The target is a bacterial RNA-binding S4 domain-containing protein.

Target sequence: MEIKIKGDYITLSQILKLSGAASTGGEAKFMILDGRVRVNGRIVNQRNMKIFSGDIVEVDDGVRIKAL

Starting nanobody, numbered sequentially along the chain: EVQLVESGGGLVQPGGSLRLSCAASGRTDNILVMAWYRQAPGKGRELVAGILSDGSLEYADSVKGRFTISRDNAKNTLYLQMNSLRPEDTAVYYCVATVLVYDPRARYGGTLVRYWGQGTLVTVSS

Folding the sequences together gives this model.
């Protein structure tokens, strides 16, 4: 799925919520700290990580989000 | 370097209750998340409930109001109290611990490693 960023960046937690991969901020926090989230192929642990156009966010092996 | 041992599974009638336990040992001081996952026959593993190191709780919608996760920090033991059990709760339940490992080559503070127990079977049937 593709999501257009309105500003210079969106945080990892925000893009997970905006995409519907997480229903709440608490769910997004849990997903990230539980080791389920990759950014550009690397597992990340930072909820406030900046996601720029061209970045790819993946949740487990199922959900793939390209930031535009 | 974390070992997890689950217990408490078994056969129970619909509407019944079980309490699962997961004893953690080894290097437990960097655990960020402890959680219960389950896997029903022919399905993937799914989150049931989790507890963060800060005490925040997360539950799957299908178990809210019926299951309660808790942790005894003195014993390094994770619990799952399962009430009002249904046949669709039948699964192998796994204890999982997610640990932050410092890695100077990792961008932004290290890498996450997940440790899994061997699982305990819960069967809900008449």

All structures and binding effects described here come from computed models of the complex, not from measurements.

## Variant 1: V33W and E58F

The V33W/E58F variant shows a loss in predicted affinity, so the starting design remains the parent sequence. In the parent, Val33 of the binder's CDR1 loop rests against target Phe30, Leu33 and Asp34, while Glu58 of CDR2 lies against target Glu27 and Phe30. The variant cannot be placed reliably on the target, so its contacts are unknown. Two new aromatic rings may crowd the space around Phe30, but neither can be blamed alone.

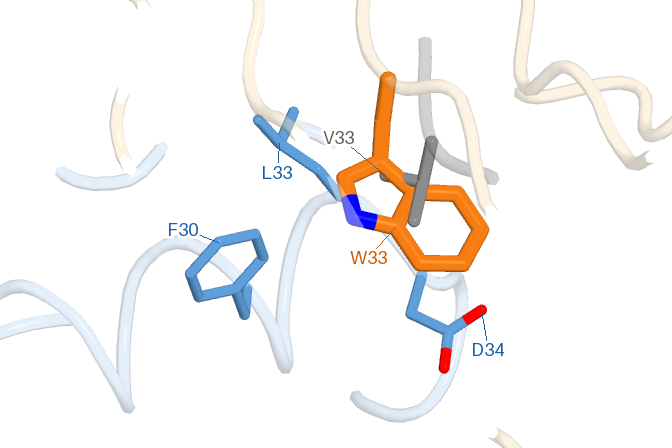
V33W beside target Phe30, Leu33 and Asp34, with the old side chain in gray, the new one in orange and target residues in blue. Each close-up shows one of several predicted models, with close polar atoms joined by dashes; the text counts only contacts that most of the models share.

## Variant 2: G50W and D54Q

In the G50W/D54Q variant, predicted recognition of the target is poorer, and the parent is kept. Within CDR2, Gly50 grazes target Phe30 and Asp54 forms a salt bridge with target Lys29. The variant yields no dependable binding geometry. Either substitution could be responsible, since tryptophan adds bulk where there was no side chain and glutamine lacks the charge a salt bridge needs.

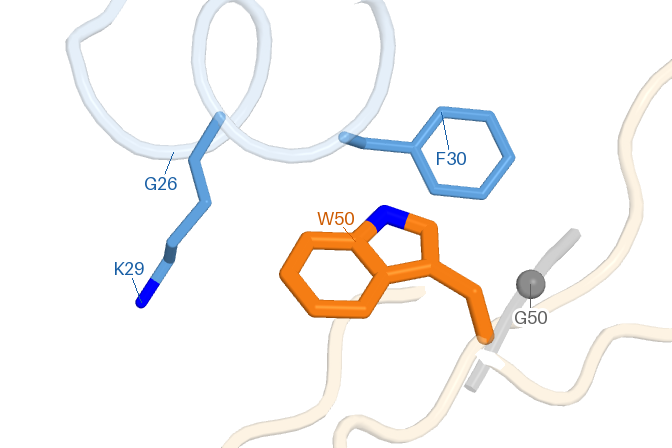
G50W with target Gly26, Lys29 and Phe30.

## Variant 3: L52V and Y108N

For L52V with Y108N, the prediction flags an affinity gain, and this variant becomes the parent sequence. In CDR2, Leu52 touches target Lys29, Phe30 and Leu33, whereas Val52 reaches only Phe30. In CDR3, Asn108 stays against target Gln46 but gives up the tyrosine residue's backbone hydrogen bond to it and its contact with target Met49.

Elsewhere, binder Leu32 now meets target Leu33, and binder Ser56 hydrogen-bonds to target Lys29. The smaller side chains may let neighboring residues settle closer.

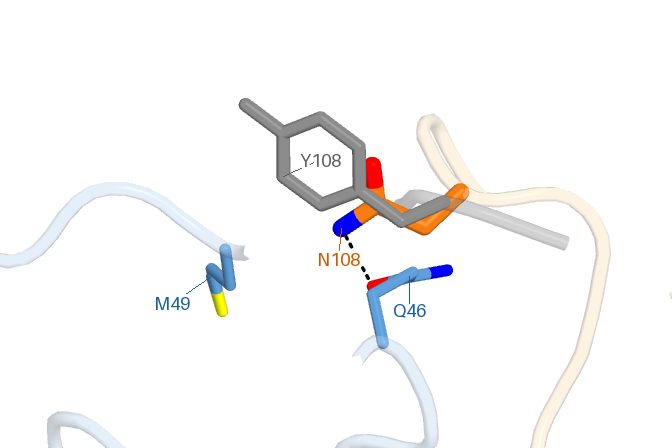
Y108N with target Gln46 and Met49.

## Variant 4: G50H and D54Y

The G50H/D54Y variant brings a large loss in predicted affinity and is set aside. No trustworthy arrangement of the complex emerges. Judging from the parent, histidine may crowd target Phe30, while tyrosine removes the negative charge that pairs with target Lys29.

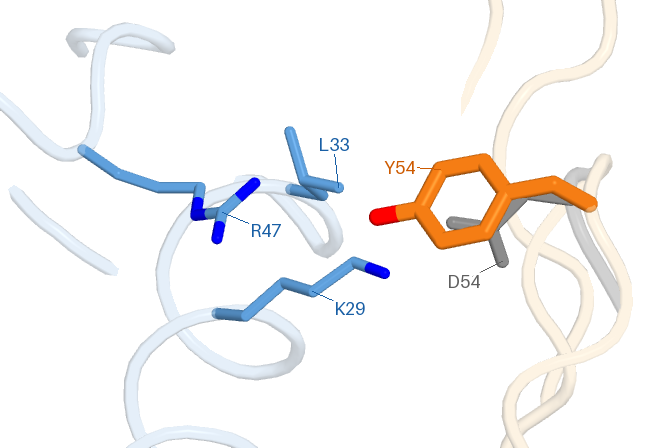
D54Y, overlaid on the parent's pose, with target Lys29, Leu33 and Arg47.

## Variant 5: E58Q and R107P

In the E58Q/R107P variant, modelled recognition is better, and both substitutions are carried forward. Binder Gln58 keeps the glutamate's contacts with target Glu27 and Phe30 but no longer holds a negative charge beside Glu27. In CDR3, Arg107 has no steady partner, whereas Pro107 brushes target Gln46 and Met49. Binder Leu32 loses its contact with target Leu33. Relief of charge repulsion is a plausible explanation, although proline may also help by stiffening the loop.

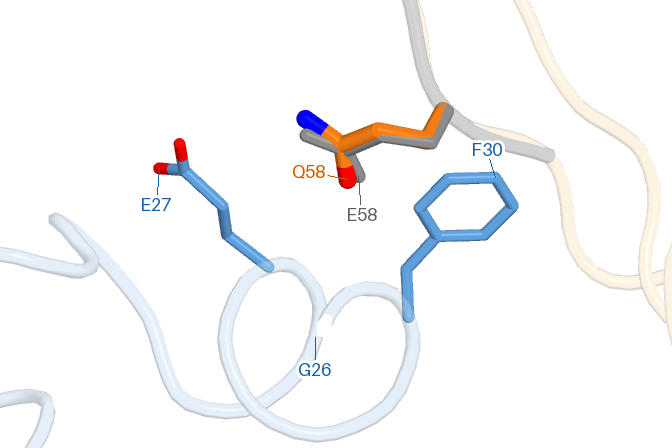
E58Q with target Gly26, Glu27 and Phe30.

## Variant 6: G50A and R114K

G50A with R114K is flagged for a large loss of predicted affinity, leaving the parent unchanged. Binder Ala50 presses on target Phe30, which glycine only grazes. In CDR3, Lys114 retains arginine's salt bridge to target Asp34 and the hydrogen bond to its backbone, but lies against Asp34 instead of target Gly35.

Binder Tyr37 gains a hydrogen bond to target Arg36, yet binder Thr98 loses its bond to the Asp34 backbone and binder Gln58 parts from target Glu27. Even conservative substitutions can apparently shift a closely fitted interface.

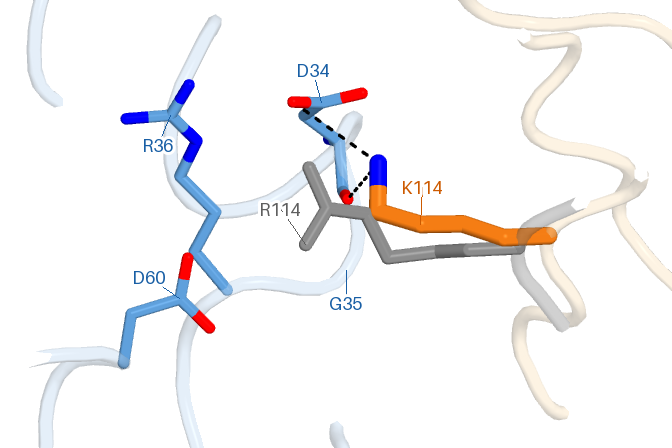
R114K with target Asp34, Gly35, Arg36 and Asp60.

## Variant 7: L100Q and L112M

The L100Q/L112M variant lowers predicted affinity sharply and is not retained. In CDR3, position 100 only skims target Asn45 with either side chain. Binder Leu112 nestles among target Leu33, Gly35, Ile43 and Asn45, and methionine keeps all but Leu33. Binder Asn108 also loses its contact with target Gln46 and a hydrogen bond to Asn45. A new salt bridge from binder Arg114 to target Asp60 does not appear to compensate. Branched leucine may fill this site better than flexible methionine.

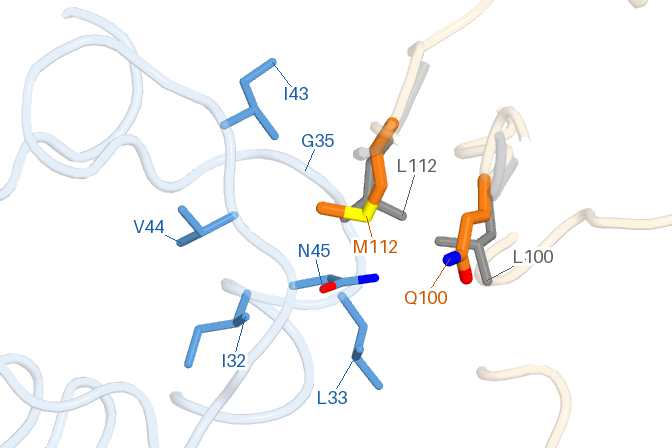
L112M and L100Q with target Leu33, Gly35, Ile43, Asn45 and their neighbors.

## Variant 8: L32V and G110Y

In the L32V/G110Y variant, predicted recognition improves, making it the new parent sequence. In CDR1, Val32 lightly touches target Leu33, where Leu32 has no steady contact. Position 110 in CDR3 stays in marginal contact with target Asn45, while binder Leu100 now sits firmly against that residue. These small differences do not clearly explain the gain.

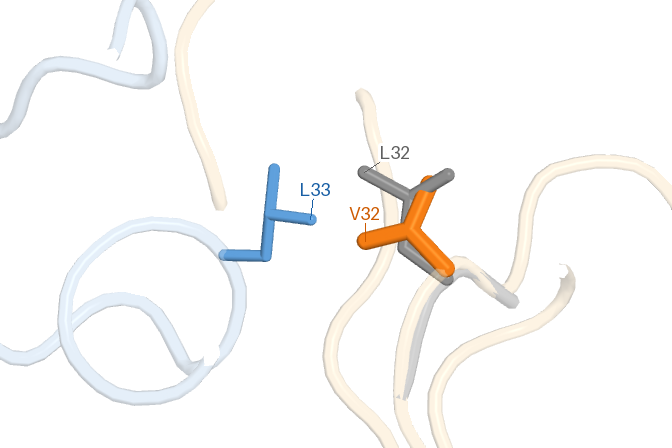
L32V with target Leu33.

## Variant 9: S53D and A106G

For S53D with A106G, the prediction indicates essentially unchanged affinity, and the parent stays. Neither position 53 in CDR2 nor position 106 in CDR3 engages the target steadily before or after substitution, which probably explains the tolerance. An added contact between binder Pro107 and target Val44 brings no evident benefit.

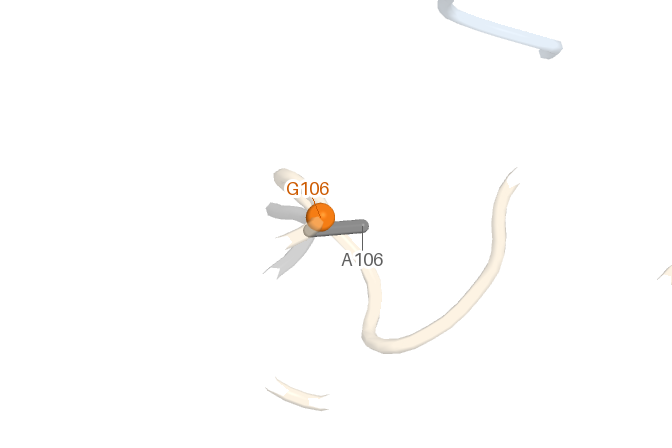
A106G, with no target residue near enough to be drawn.

## Variant 10: T98N and N108Y

The T98N/N108Y variant loses predicted affinity and is dropped. In CDR3, Asn98 reproduces threonine's contacts with target Asp34, including both hydrogen bonds. Binder Tyr108 touches target Met49 as well as Gln46, and binder Pro107 reaches target Arg42. The contacts do not account for the loss, and they show that touching more of the target need not improve a design.

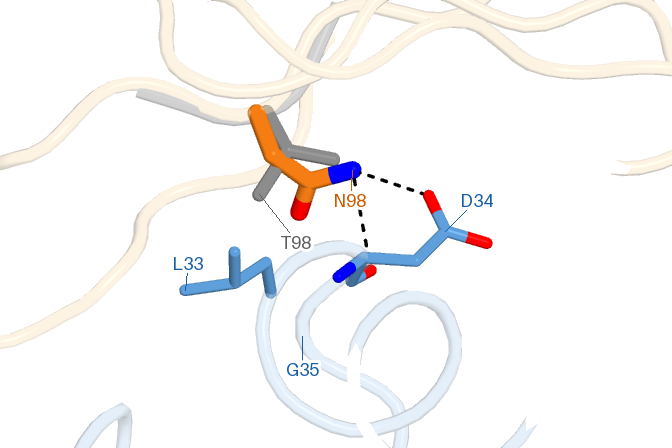
T98N with target Leu33, Asp34 and Gly35.

## Variant 11: S56G and N108V

In the S56G/N108V variant, recognition is predicted to be poorer, so neither substitution is kept. Glycine removes the CDR2 hydroxyl at position 56, and the hydrogen bond to target Lys29 disappears. Binder Val108 still meets target Gln46, but offers a nonpolar surface to a polar side chain. The missing hydrogen bond is the more visible candidate, though both changes may contribute.

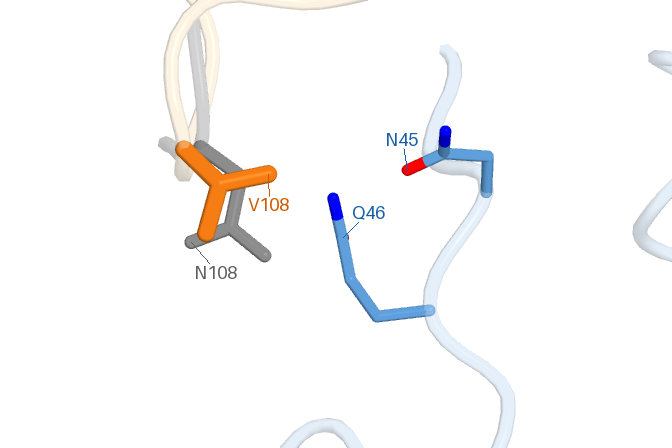
N108V with target Asn45 and Gln46.

## Variant 12: D54Y and N108H

D54Y with N108H is flagged for a steep fall in computed affinity, and the parent stands. Binder Tyr54 makes no steady contact, and target Lys29 loses both its salt bridge and its hydrogen bond with binder Ser56. Binder His108 preserves the contact with target Gln46, and binder Arg105 adds a backbone hydrogen bond to target Arg42. Depriving Lys29 of both polar partners is the likeliest cause.

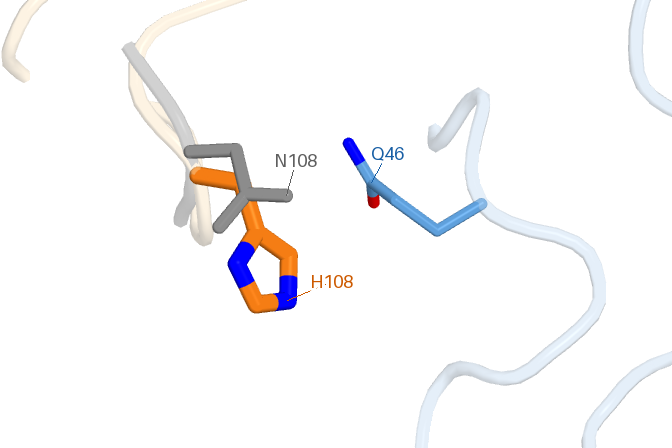
N108H with target Gln46.

## Variant 13: R105W and L112I

The R105W/L112I variant shows a large loss in predicted affinity and is discarded. In CDR3, Trp105 removes a positive charge near target Arg42 and makes only glancing contact with it. Binder Ile112 meets the same target residues as leucine: Leu33, Gly35, Ile43 and Asn45. However, binder Thr98 loses its hydrogen bond to the backbone of target Asp34. Isoleucine branches closer to the main chain and might disturb the local fit, but the contacts explain little of so large a loss.

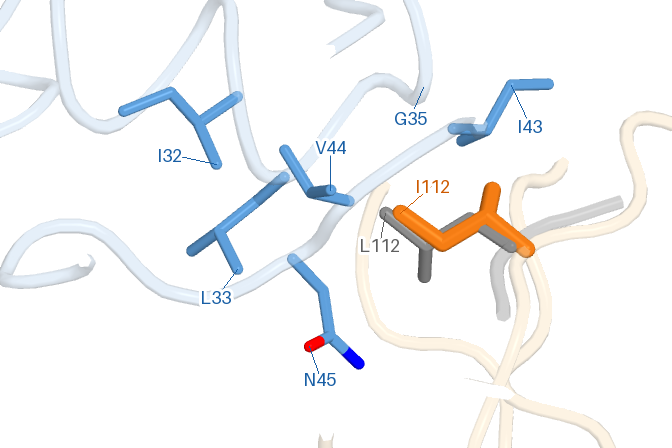
L112I with target Leu33, Gly35, Ile43, Asn45 and their neighbors.

## Variant 14: S56R and T111E

In the S56R/T111E variant, modelled recognition is much poorer, and the parent is retained. Binder Arg56 puts a positive charge beside target Lys29 in place of serine's hydrogen bond, probably turning attraction into repulsion. In CDR3, Glu111 loses threonine's faint contact with target Ile43, which may add to the cost.

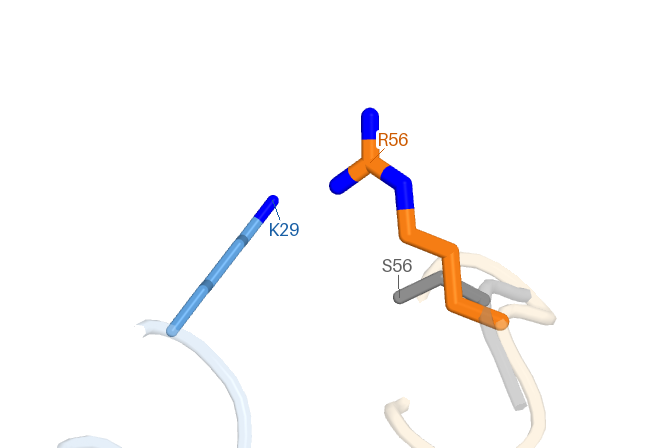
S56R with target Lys29.

## Variant 15: Q58K and N108E

For Q58K with N108E, the prediction flags an affinity loss, and the pair is not adopted. Binder Lys58 might be expected to pair with target Glu27, but it loses that contact and touches only target Phe30. Binder Glu108 stays against target Gln46, as asparagine does. An opposite charge nearby is no guarantee of a salt bridge, which also requires suitable geometry.

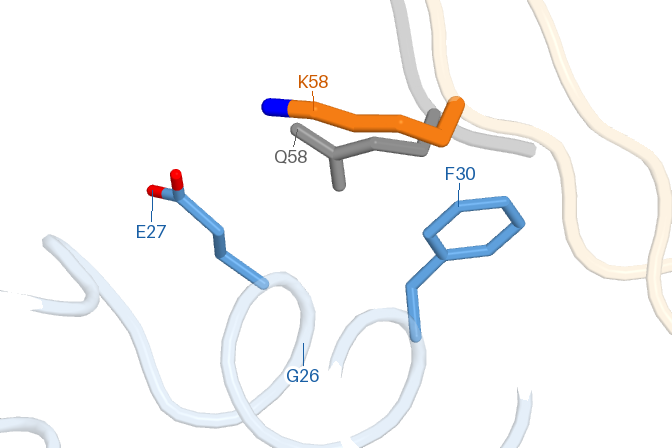
Q58K with target Gly26, Glu27 and Phe30.

## Variant 16: G50W and Q58D

The G50W/Q58D variant gives a large drop in predicted affinity, so the parent remains. Binder Trp50 now lies against target Phe30, but binder Val52 loses its contact with that ring, and the shorter Asp58 holds neither Phe30 nor target Glu27. Binder Arg114 also loses its hydrogen bond to the backbone of target Asp34, although binder Asp103 gains a salt bridge to target Arg42. Tryptophan may displace its neighbors, and aspartate may be repelled by Glu27.

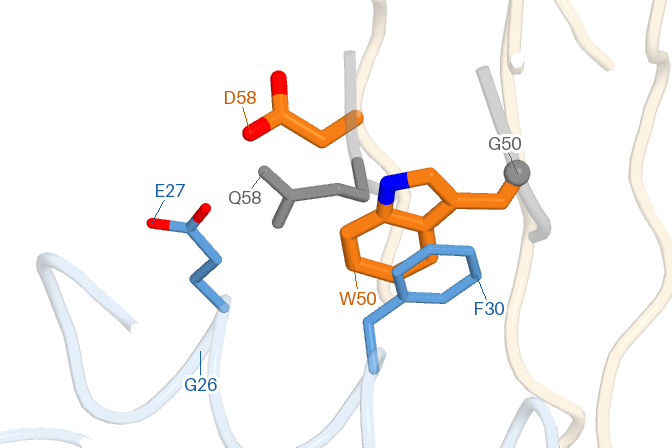
Q58D and G50W with target Gly26, Glu27 and Phe30.

## The resulting design and the target's preferences

The best design is variant 8, which carries L32V, L52V, E58Q, R107P, Y108N and G110Y. It is predicted to bind far better than the starting nanobody, and its interface is modelled with confidence.

Final sequence: EVQLVESGGGLVQPGGSLRLSCAASGRTDNIVVMAWYRQAPGKGRELVAGIVSDGSLQYADSVKGRFTISRDNAKNTLYLQMNSLRPEDTAVYYCVATVLVYDPRAPNGYTLVRYWGQGTLVTVSS

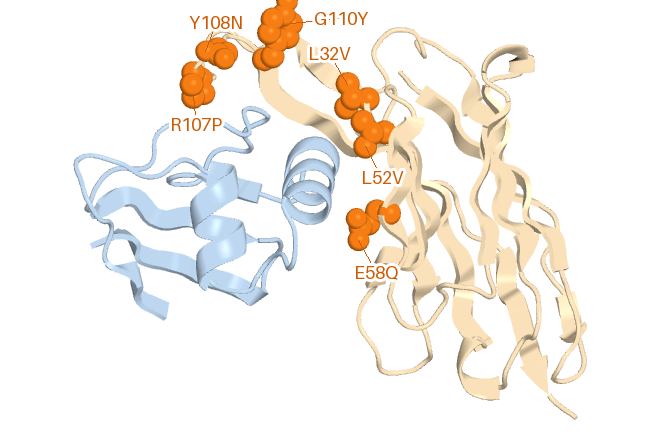
The final complex, with the target in pale blue, the binder in pale orange and side chains that differ from the start as orange spheres.

Because every variant changes two residues, preferences at single positions are inferences. Around the target's helical Phe30 and Leu33, the predictions favor modest aliphatic side chains: binder Val33, Val52 and framework Leu47. They also favor glycine at binder position 50, where every variant with a larger residue, even alanine, fares worse.

Two charged target residues anchor the polar contacts. Lys29 is best served by an acid at binder position 54 and a small hydrogen-bonding residue at 56, while Asp34 is held by binder Tyr37, Thr98 and Arg114. Beside target Glu27, neutral glutamine is favored at binder position 58. In CDR3, the preferred design sets Leu112 among target Leu33, Gly35, Ile43 and Asn45, with Leu100, Pro107 and Asn108 against target Asn45, Met49 and Gln46, respectively.

The predictions argue against adding bulk around target Phe30, removing the partners of target Lys29 or placing a positive charge beside it, and putting either charge at binder position 58. They also advise caution with even conservative replacements of binder Thr98, Leu112 and Arg114.